# Redesigning a minibinder against holo-[acyl-carrier-protein] synthase

Holo-[acyl-carrier-protein] synthase, here from Xanthobacter autotrophicus, attaches the phosphopantetheine arm to acyl carrier protein. The site of interest spans several strands and their neighboring helices.

Target sequence: MIIGIGSDFSDARRIARSIERFGDRFLDRVFTPGERRKADQRKLRAETYAKRFAAKEACSKALGTGLSHGVFWRDMEVVNLPSGQPTLMLTGGAARRLAALVPDGYEPHIHLSLTDEGPLTAAYVIISAVPKTGV

Starting minibinder, 71 residues: DKKKFEKWFKKVMAMADELLKDDPEKKKKFEKAMEKLLKKIEESYNAGFDAVEDDDSLEKKFLKLVEEDDQ

In silico complex, binder last:
């Protein structure tokens, strides 16, 4: 069953402006150390951060809270599965919110889709709950 | 070229149609949100990069946090 859906977009030019103005204070408040390591190695650094930001905003909408009530940017980490497919790993207040949405006997699955053109990136997050079947 | 966004948008709408076929209220809310998102992307794209205004609460929210840390 689908328990949450969210979408948003990000503009790498605004991300670049925030990095220029605030440096590490901005990056540390919004992105995890893992996200920073990946983005700082990329030629298109600001665009890489913009993808992560759009994903976090979309996820917060899928959680139904936005960035409020204990759900913060750093609680939502964009990571890659072994296949290379991007997804989100939730911690802290975001993880607690997700657990509250998932019925007993179910487990959550997060579906993240990202696309970009020029400085703009869009994100789409679907949160589904599927019955636990396993061991 | 905004063809990449249009292709992505079609894929997302098709997935949502299948996943939300049994929840028409959520489907309509999602379709509205996606239409609003696409309009904002088109406005940002058509208006040029310098004309993109402060619908980005990111800077305002971050500035508030930075000011608190500098106390």

Every structure and outcome here is computed, and none has been checked by experiment. Each variant is built on and compared with the working design, the best so far. Initially that is the starting binder, which the model cannot place reliably, so its contacts are unknown.

## K to Y at position 4, K to I at 40, Y to T at 45

What follows from replacing two lysines and a tyrosine in the binder's first two helices? The variant comes out behind in the prediction and is dropped. Its placement is also uncertain, so no contacts explain why.

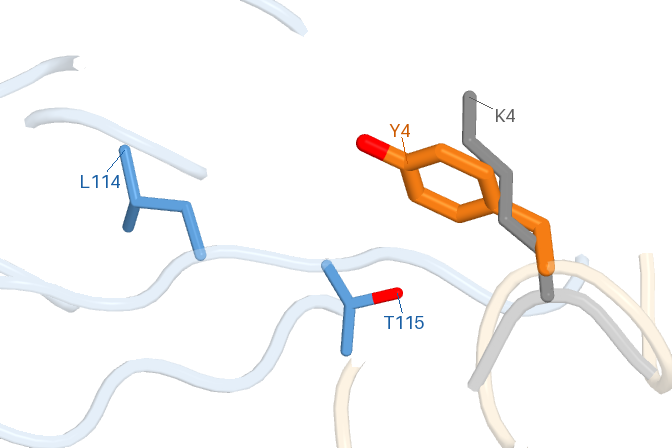
K to Y at position 4 near target L114 and T115, with the old side chain overlaid in gray, the new in orange and the target's in blue. Throughout, dashed lines are the polar contacts of just the one model drawn; the description keeps to bonds found in a majority of the models.

## D to S at position 1, W to F at 8, L to P at 58

How do a serine at the tip, a smaller ring in helix 1 and a proline in helix 4 fare? Predicted binding barely moves, and the starting design stays. Contacts do emerge: binder S1 makes a backbone hydrogen bond with target E117, F8 lies against the target's strands, and P58 meets its helices.

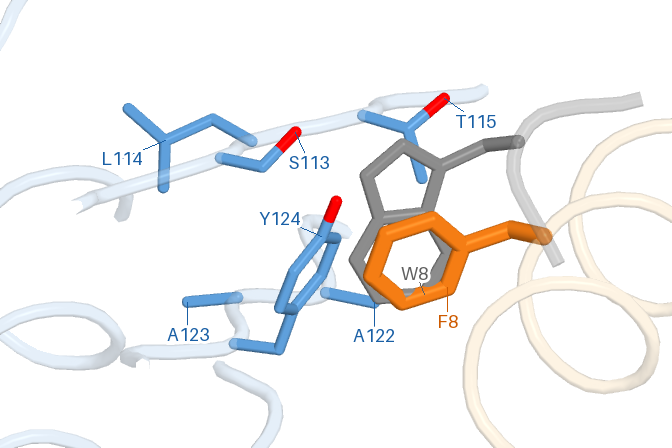
W to F at position 8, beside target T115, A122 and Y124.

## F to Y at position 30, K to N at 40, F to Y at 49

Do two added hydroxyls and one less charge in helices 2 and 3 matter? Hardly, by the model. The binder finds no definite position, and nothing is kept.

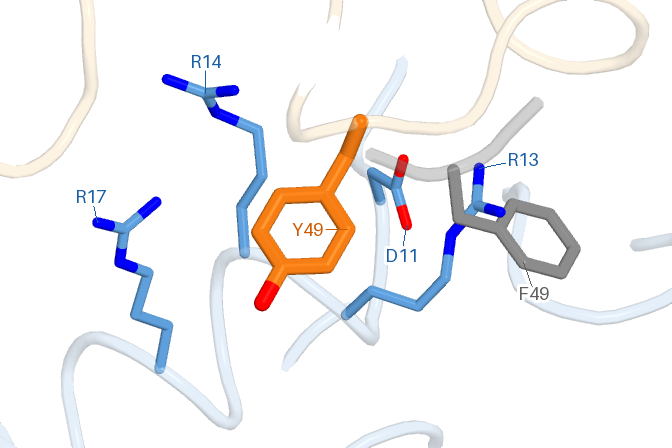
F to Y at position 49, overlaid near target D11, R13, R14 and R17.

## K to P at position 4, D to F at 50, K to R at 61

What about proline in helix 1, an aromatic ring in helix 3 and arginine in helix 4? The prediction is about level, with the interface still unresolved. The starting design remains.

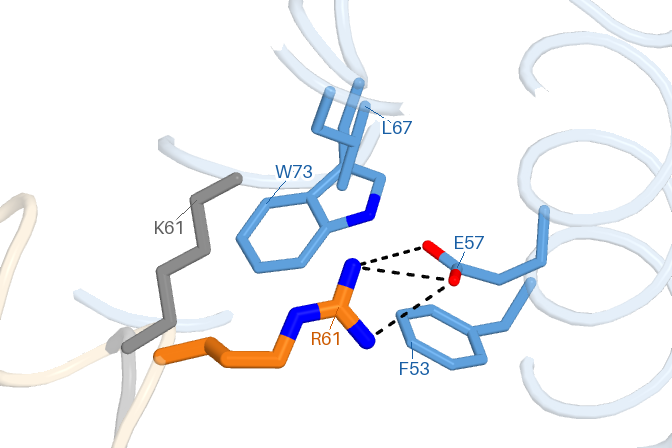
K to R at position 61, near target F53, E57, L67 and W73.

## D to E at position 1, K to R at 61, D to N at 70

Does that same arginine behave differently alongside mild changes at both ends? No real difference in binding is expected. Again there is no trustworthy placement, and the changes are left behind.

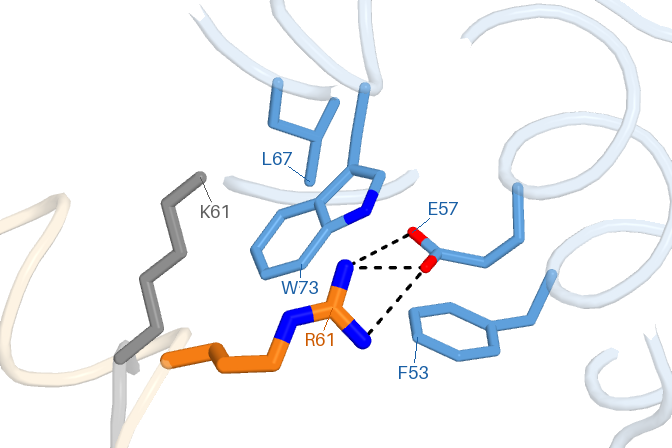
Target F53, E57, L67 and W73 around K to R at position 61.

## W to F at position 8, A to N at 33, K to R at 40

What if the smaller ring in helix 1 comes with asparagine and arginine in helix 2? This variant is more likely to bind, by the model, and becomes the working design.

Binder F8 rests on target S113 to T115 and A122 to Y124. Binder N33 hydrogen-bonds to target S7 and Y124, while R40 forms a salt bridge with target D8 despite the target's positive K61 nearby. F8 brought no gain in its earlier combination, so the polar contacts may help secure the binder on the strands.

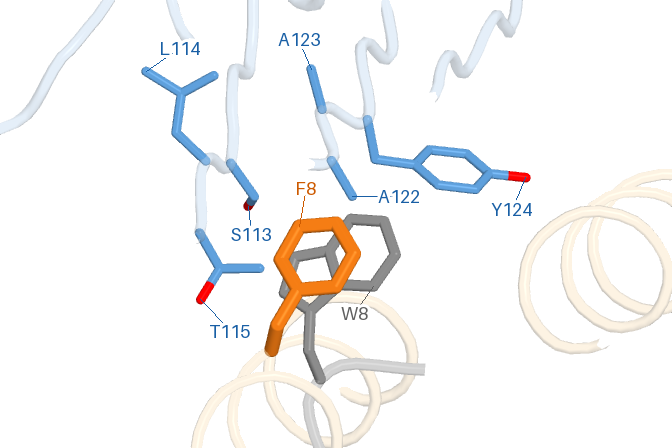
W to F at position 8, with target S113 to T115 and A122 to Y124.

## F to L at position 5, L to P at 58, D to N at 70

Binder F5 touches target T115, E117 and L120; L58 meets target I15, F26, F53 and W73; and D70 pairs with target R25. How much do they matter? Replacing them leaves predicted binding about the same, so the working design stands.

L5 retains only target E117, P58 trades target W73 for R14, and N70 has no lasting partner. New contacts from binder E59 may offset the losses.

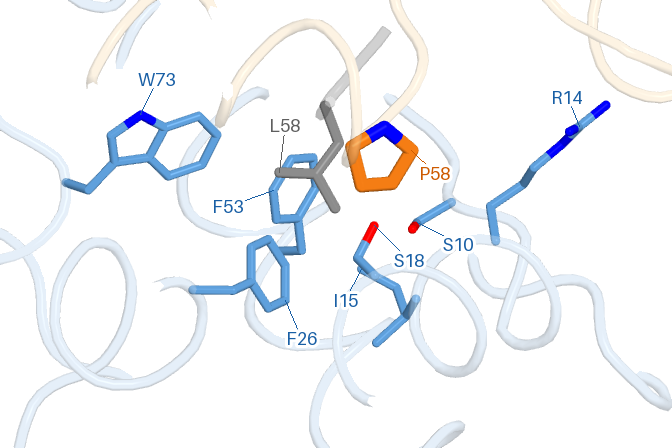
L to P at position 58, among target R14, I15, F26, F53 and W73.

## F to L at position 5, S to Y at 44, D to E at 69

In helix 2, S44 touches target F9 and L120; in helix 4, D69 pairs with target R29. What if both grow while F5 shrinks again? The combination is predicted to boost binding greatly, and all three changes carry forward.

Y44 keeps both neighbors and hydrogen-bonds to target D11. E69 retains the salt bridge and lies along target R29, while L5 makes a backbone hydrogen bond with target E117. Tyrosine plausibly suits a greasy patch with an acidic rim, though its share is not isolated.

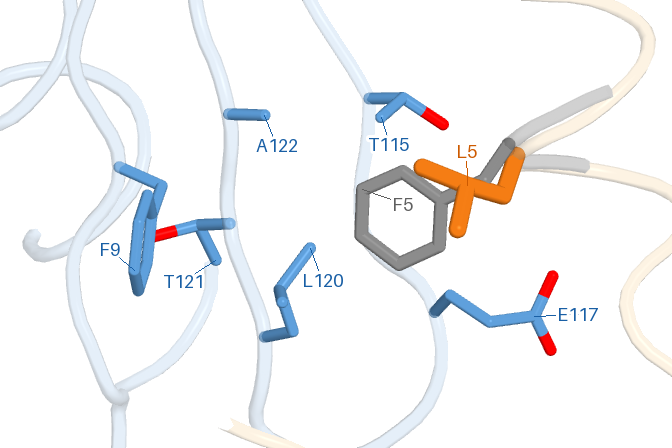
F to L at position 5, near target T115, E117 and L120.

## K to Y at position 4, R to Y at 40, K to M at 61

Binder K4 and R40 pair with target D116 and D8, and binder K61 leans on target W73. What does removing these positive charges do? It is expected to hurt, and the variant is discarded.

Both salt bridges vanish, although Y4 keeps its backbone hydrogen bonds, Y40 still touches target F9, and M61 stays on W73. Lost charge pairing is a likely cause.

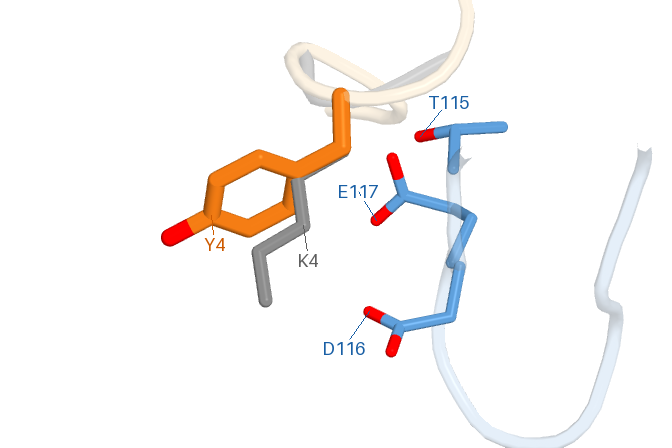
K to Y at position 4, beside target T115, D116 and E117.

## D to V at position 23, R to Q at 40, F to W at 49

The binder's loop residue D23 grazes target I2, R40 pairs with target D8, and F49 covers target F9 to D11 and R14. How do their replacements compare? They finish roughly even in the prediction and are not adopted.

V23 and W49 keep the same neighbors. Q40 touches target F9 without the salt bridge, suggesting that this bridge is dispensable.

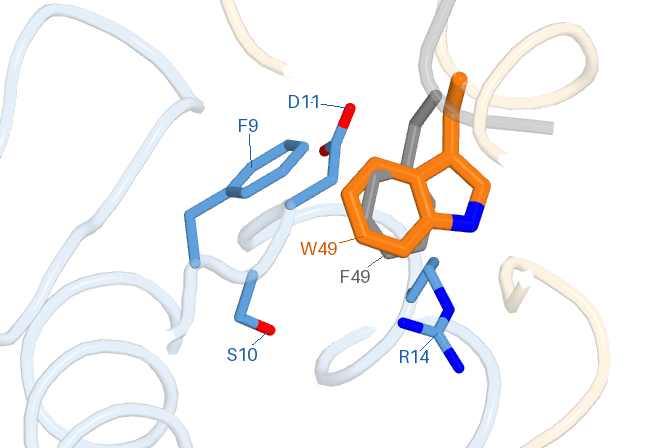
F to W at position 49, with target F9, S10, D11 and R14.

## L to F at position 5, I to M at 41, D to N at 55

Binder L5 contacts target E117, I41 sits against target F9 and L120, and loop residue D55 has no regular partner. What happens when they change together? The variant is less likely to bind, by the model, and is set aside.

F5 makes no stable contact, and binder K4 loses its backbone hydrogen bond with E117. M41 adds target A122, while N55 stays free. The larger ring may unsettle the start of helix 1.

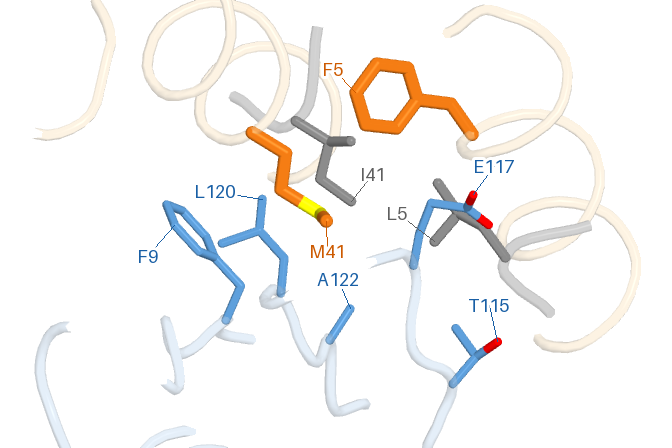
I to M at position 41 and L to F at 5, near target F9, E117, L120 and A122.

## D to N at position 23, E to K at 59, F to L at 62

Binder D23 skims target I2. In helix 4, E59 pairs with target R14 and R21, and F62 nestles among target F22, R25, F26 and R29. Where does this trio of changes lead? It is predicted to diminish binding and is rejected.

N23 still skims I2, K59 loses both salt bridges, and L62 keeps only F26. A lysine facing arginines is probably unfavorable, and reduced packing may contribute.

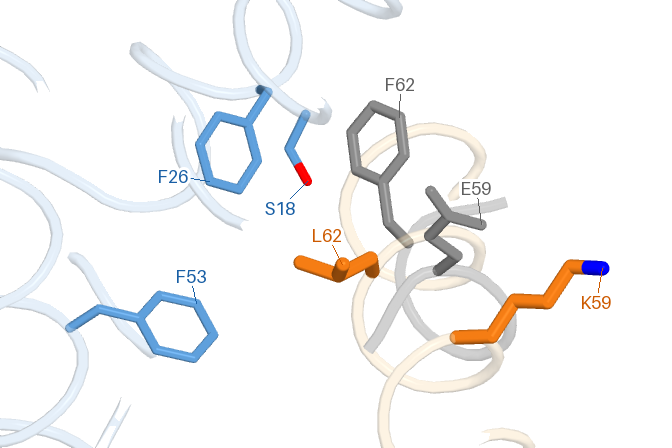
F to L at position 62 and E to K at 59, overlaid near target S18, F26 and F53.

## K to N at position 2, F to L at 49, F to S at 62

Binder K2 touches target E117, F49 covers the target's F9 region, and F62 sits by target F22 and F26. What if the lysine and both rings go? Expected binding is little changed, and the working design stays.

N2 only brushes E117, and L49 keeps target D11 and R14. S62 still meets F22 and F26 and hydrogen-bonds to target S18, perhaps compensating for its size. This tolerance points toward the charge reversal as the previous variant's problem.

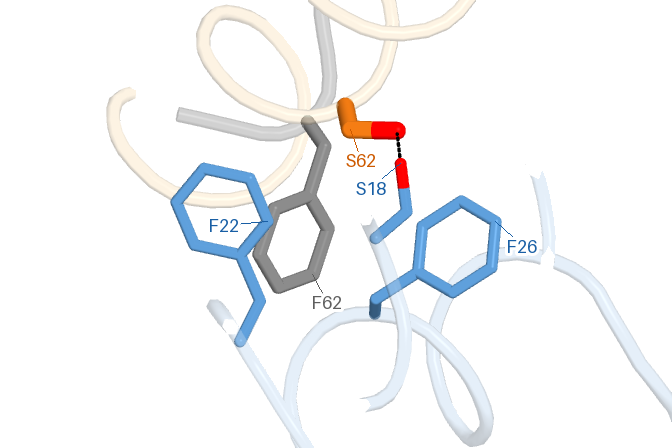
F to S at position 62, overlaid beside target S18, F22 and F26.

## N to A at position 33, I to M at 41, Y to W at 44

Along helix 2, N33 hydrogen-bonds to target S7 and Y124, I41 touches target F9 and L120, and Y44 bonds to target D11. How does a greasier face perform? It comes out far behind in the prediction and is abandoned.

The model can no longer place the binder with confidence. Losing the asparagine amide and tyrosine hydroxyl is a plausible cause, but added bulk could matter too, and M41 also appeared in an earlier setback.

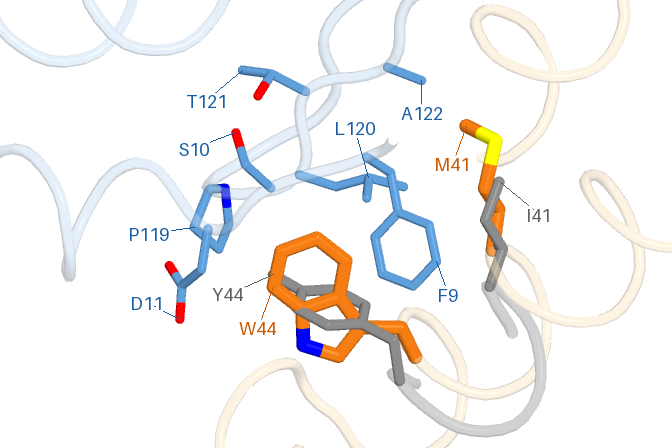
Y to W at position 44 and I to M at 41, near target F9, D11 and L120.

## F to I at position 49, D to E at 50, V to E at 66

In helix 3, F49 lies over target F9 to D11 and R14, while D50 has no consistent contact. In helix 4, V66 touches target R25. What comes of changing all three? They are expected to help, and they join the working design.

I49 shifts to target R13, and E50 remains free. E66 forms salt bridges with target R25 and R29, as binder D70 loses its bridge to R25. An acid between two arginines is an appealing explanation, though helix 3 also gains a backbone hydrogen bond with target R17.

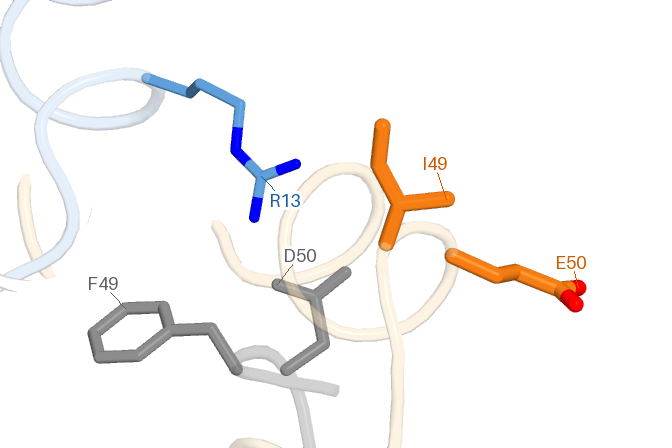
F to I at position 49 and D to E at 50, overlaid near target R13.

## F to E at position 8, L to D at 37, E to V at 66

Binder F8 covers the target's strands, L37 touches target S7, D8 and Y124, and E66 bridges target R25 and R29. What does redistributing the acids do? Predicted binding falls sharply, so none of this is kept.

E8 scarcely reaches the strands, D37 sits near the like-charged target D8, and V66 touches R29 without salt bridges. All three may contribute, with acids probably ill suited to the close-packed strand face.

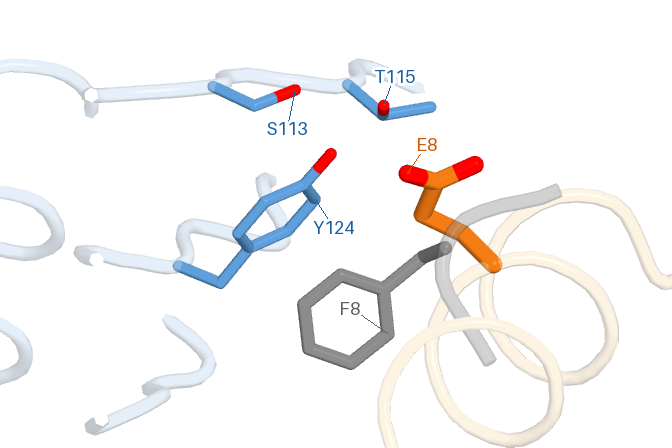
F to E at position 8, overlaid near target S113, T115 and Y124.

## K to R at position 4, L to P at 58, L to A at 65

Binder K4 pairs with target D116, L58 meets target R14, I15, F26 and F53, and L65 rests on target L67 and W73. Does the model distinguish their replacements? It rates them about equal, and the working design holds.

R4 preserves the salt bridge, P58 loses F26, and A65 touches target R29 instead. Either positive residue seems to serve at position 4.

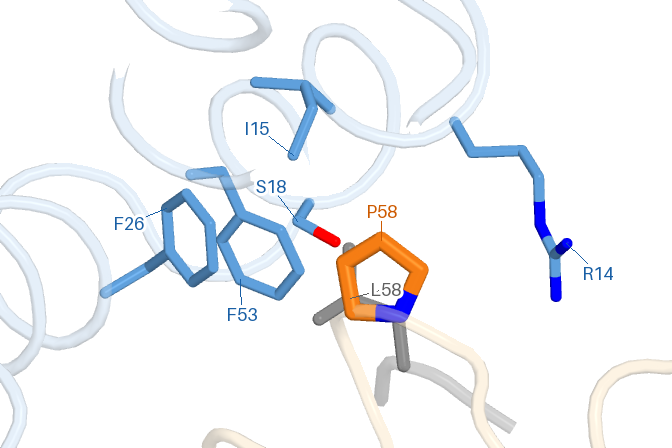
L to P at position 58, beside target R14, I15, F26 and F53.

## L to M at position 20, R to N at 40, I to E at 49

Binder L20 touches target I2, R40 pairs with target D8, and I49 leans on target R13. How do these swaps play out? The prediction is essentially flat, and they are passed over.

M20 adds target I126, N40 keeps only target F9, and E49 pairs with R13. One salt bridge may stand in for another.

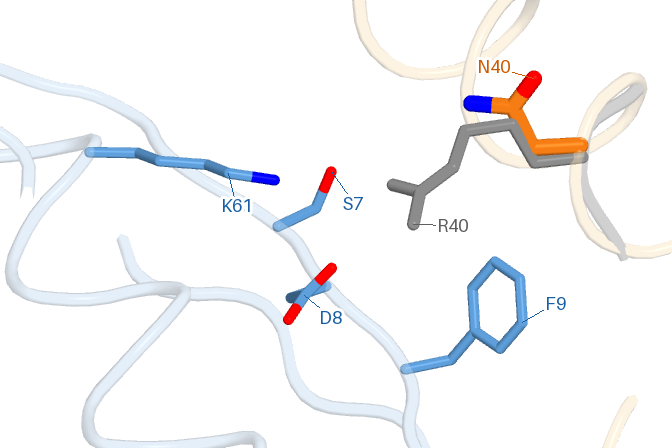
R to N at position 40, near target S7, D8, F9 and K61.

## What this target wants from a binder

The best design carries F8, N33 and R40, then L5, Y44 and E69, then I49, E50 and E66. By the model, it is far more likely to bind than the start, and its interface is confidently placed.

Final sequence: DKKKLEKFFKKVMAMADELLKDDPEKKKKFEKNMEKLLKRIEEYYNAGIEAVEDDDSLEKKFLKLEEEEDQ

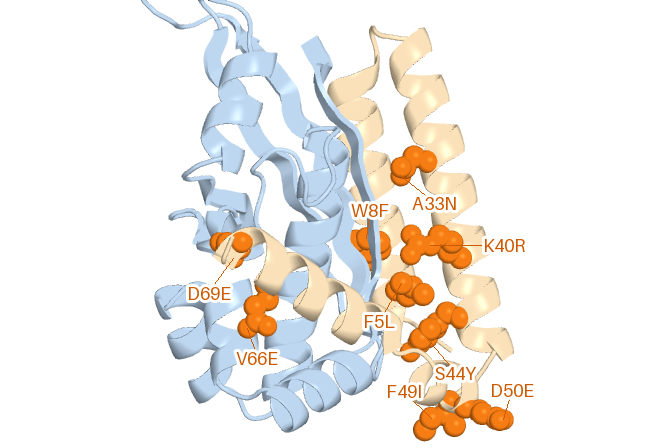
The final complex, with the target pale blue, the binder pale orange and changed side chains as orange spheres.

Against the target's strands, the predictions favor hydrophobic side chains at binder positions 8, 37 and 41, with leucine at 5. Around these they favor polar partners: N33 for target S7 and Y124, Y44 for target D11, and a positive residue at 4 for target D116.

Against the target's helices, they favor acids at binder positions 59, 66 and 69, facing target R17, R21, R25 and R29. Binder L58, F62 and L65 supply packing but tolerate some substitution, as do positions 40 and 49.

Because changes always came in groups, these preferences are inferences. The predictions argue against acids at 8 and 37, lysine at 59, tyrosine at 4, methionine at 41, and removing the hydrogen-bonding groups of N33 and Y44.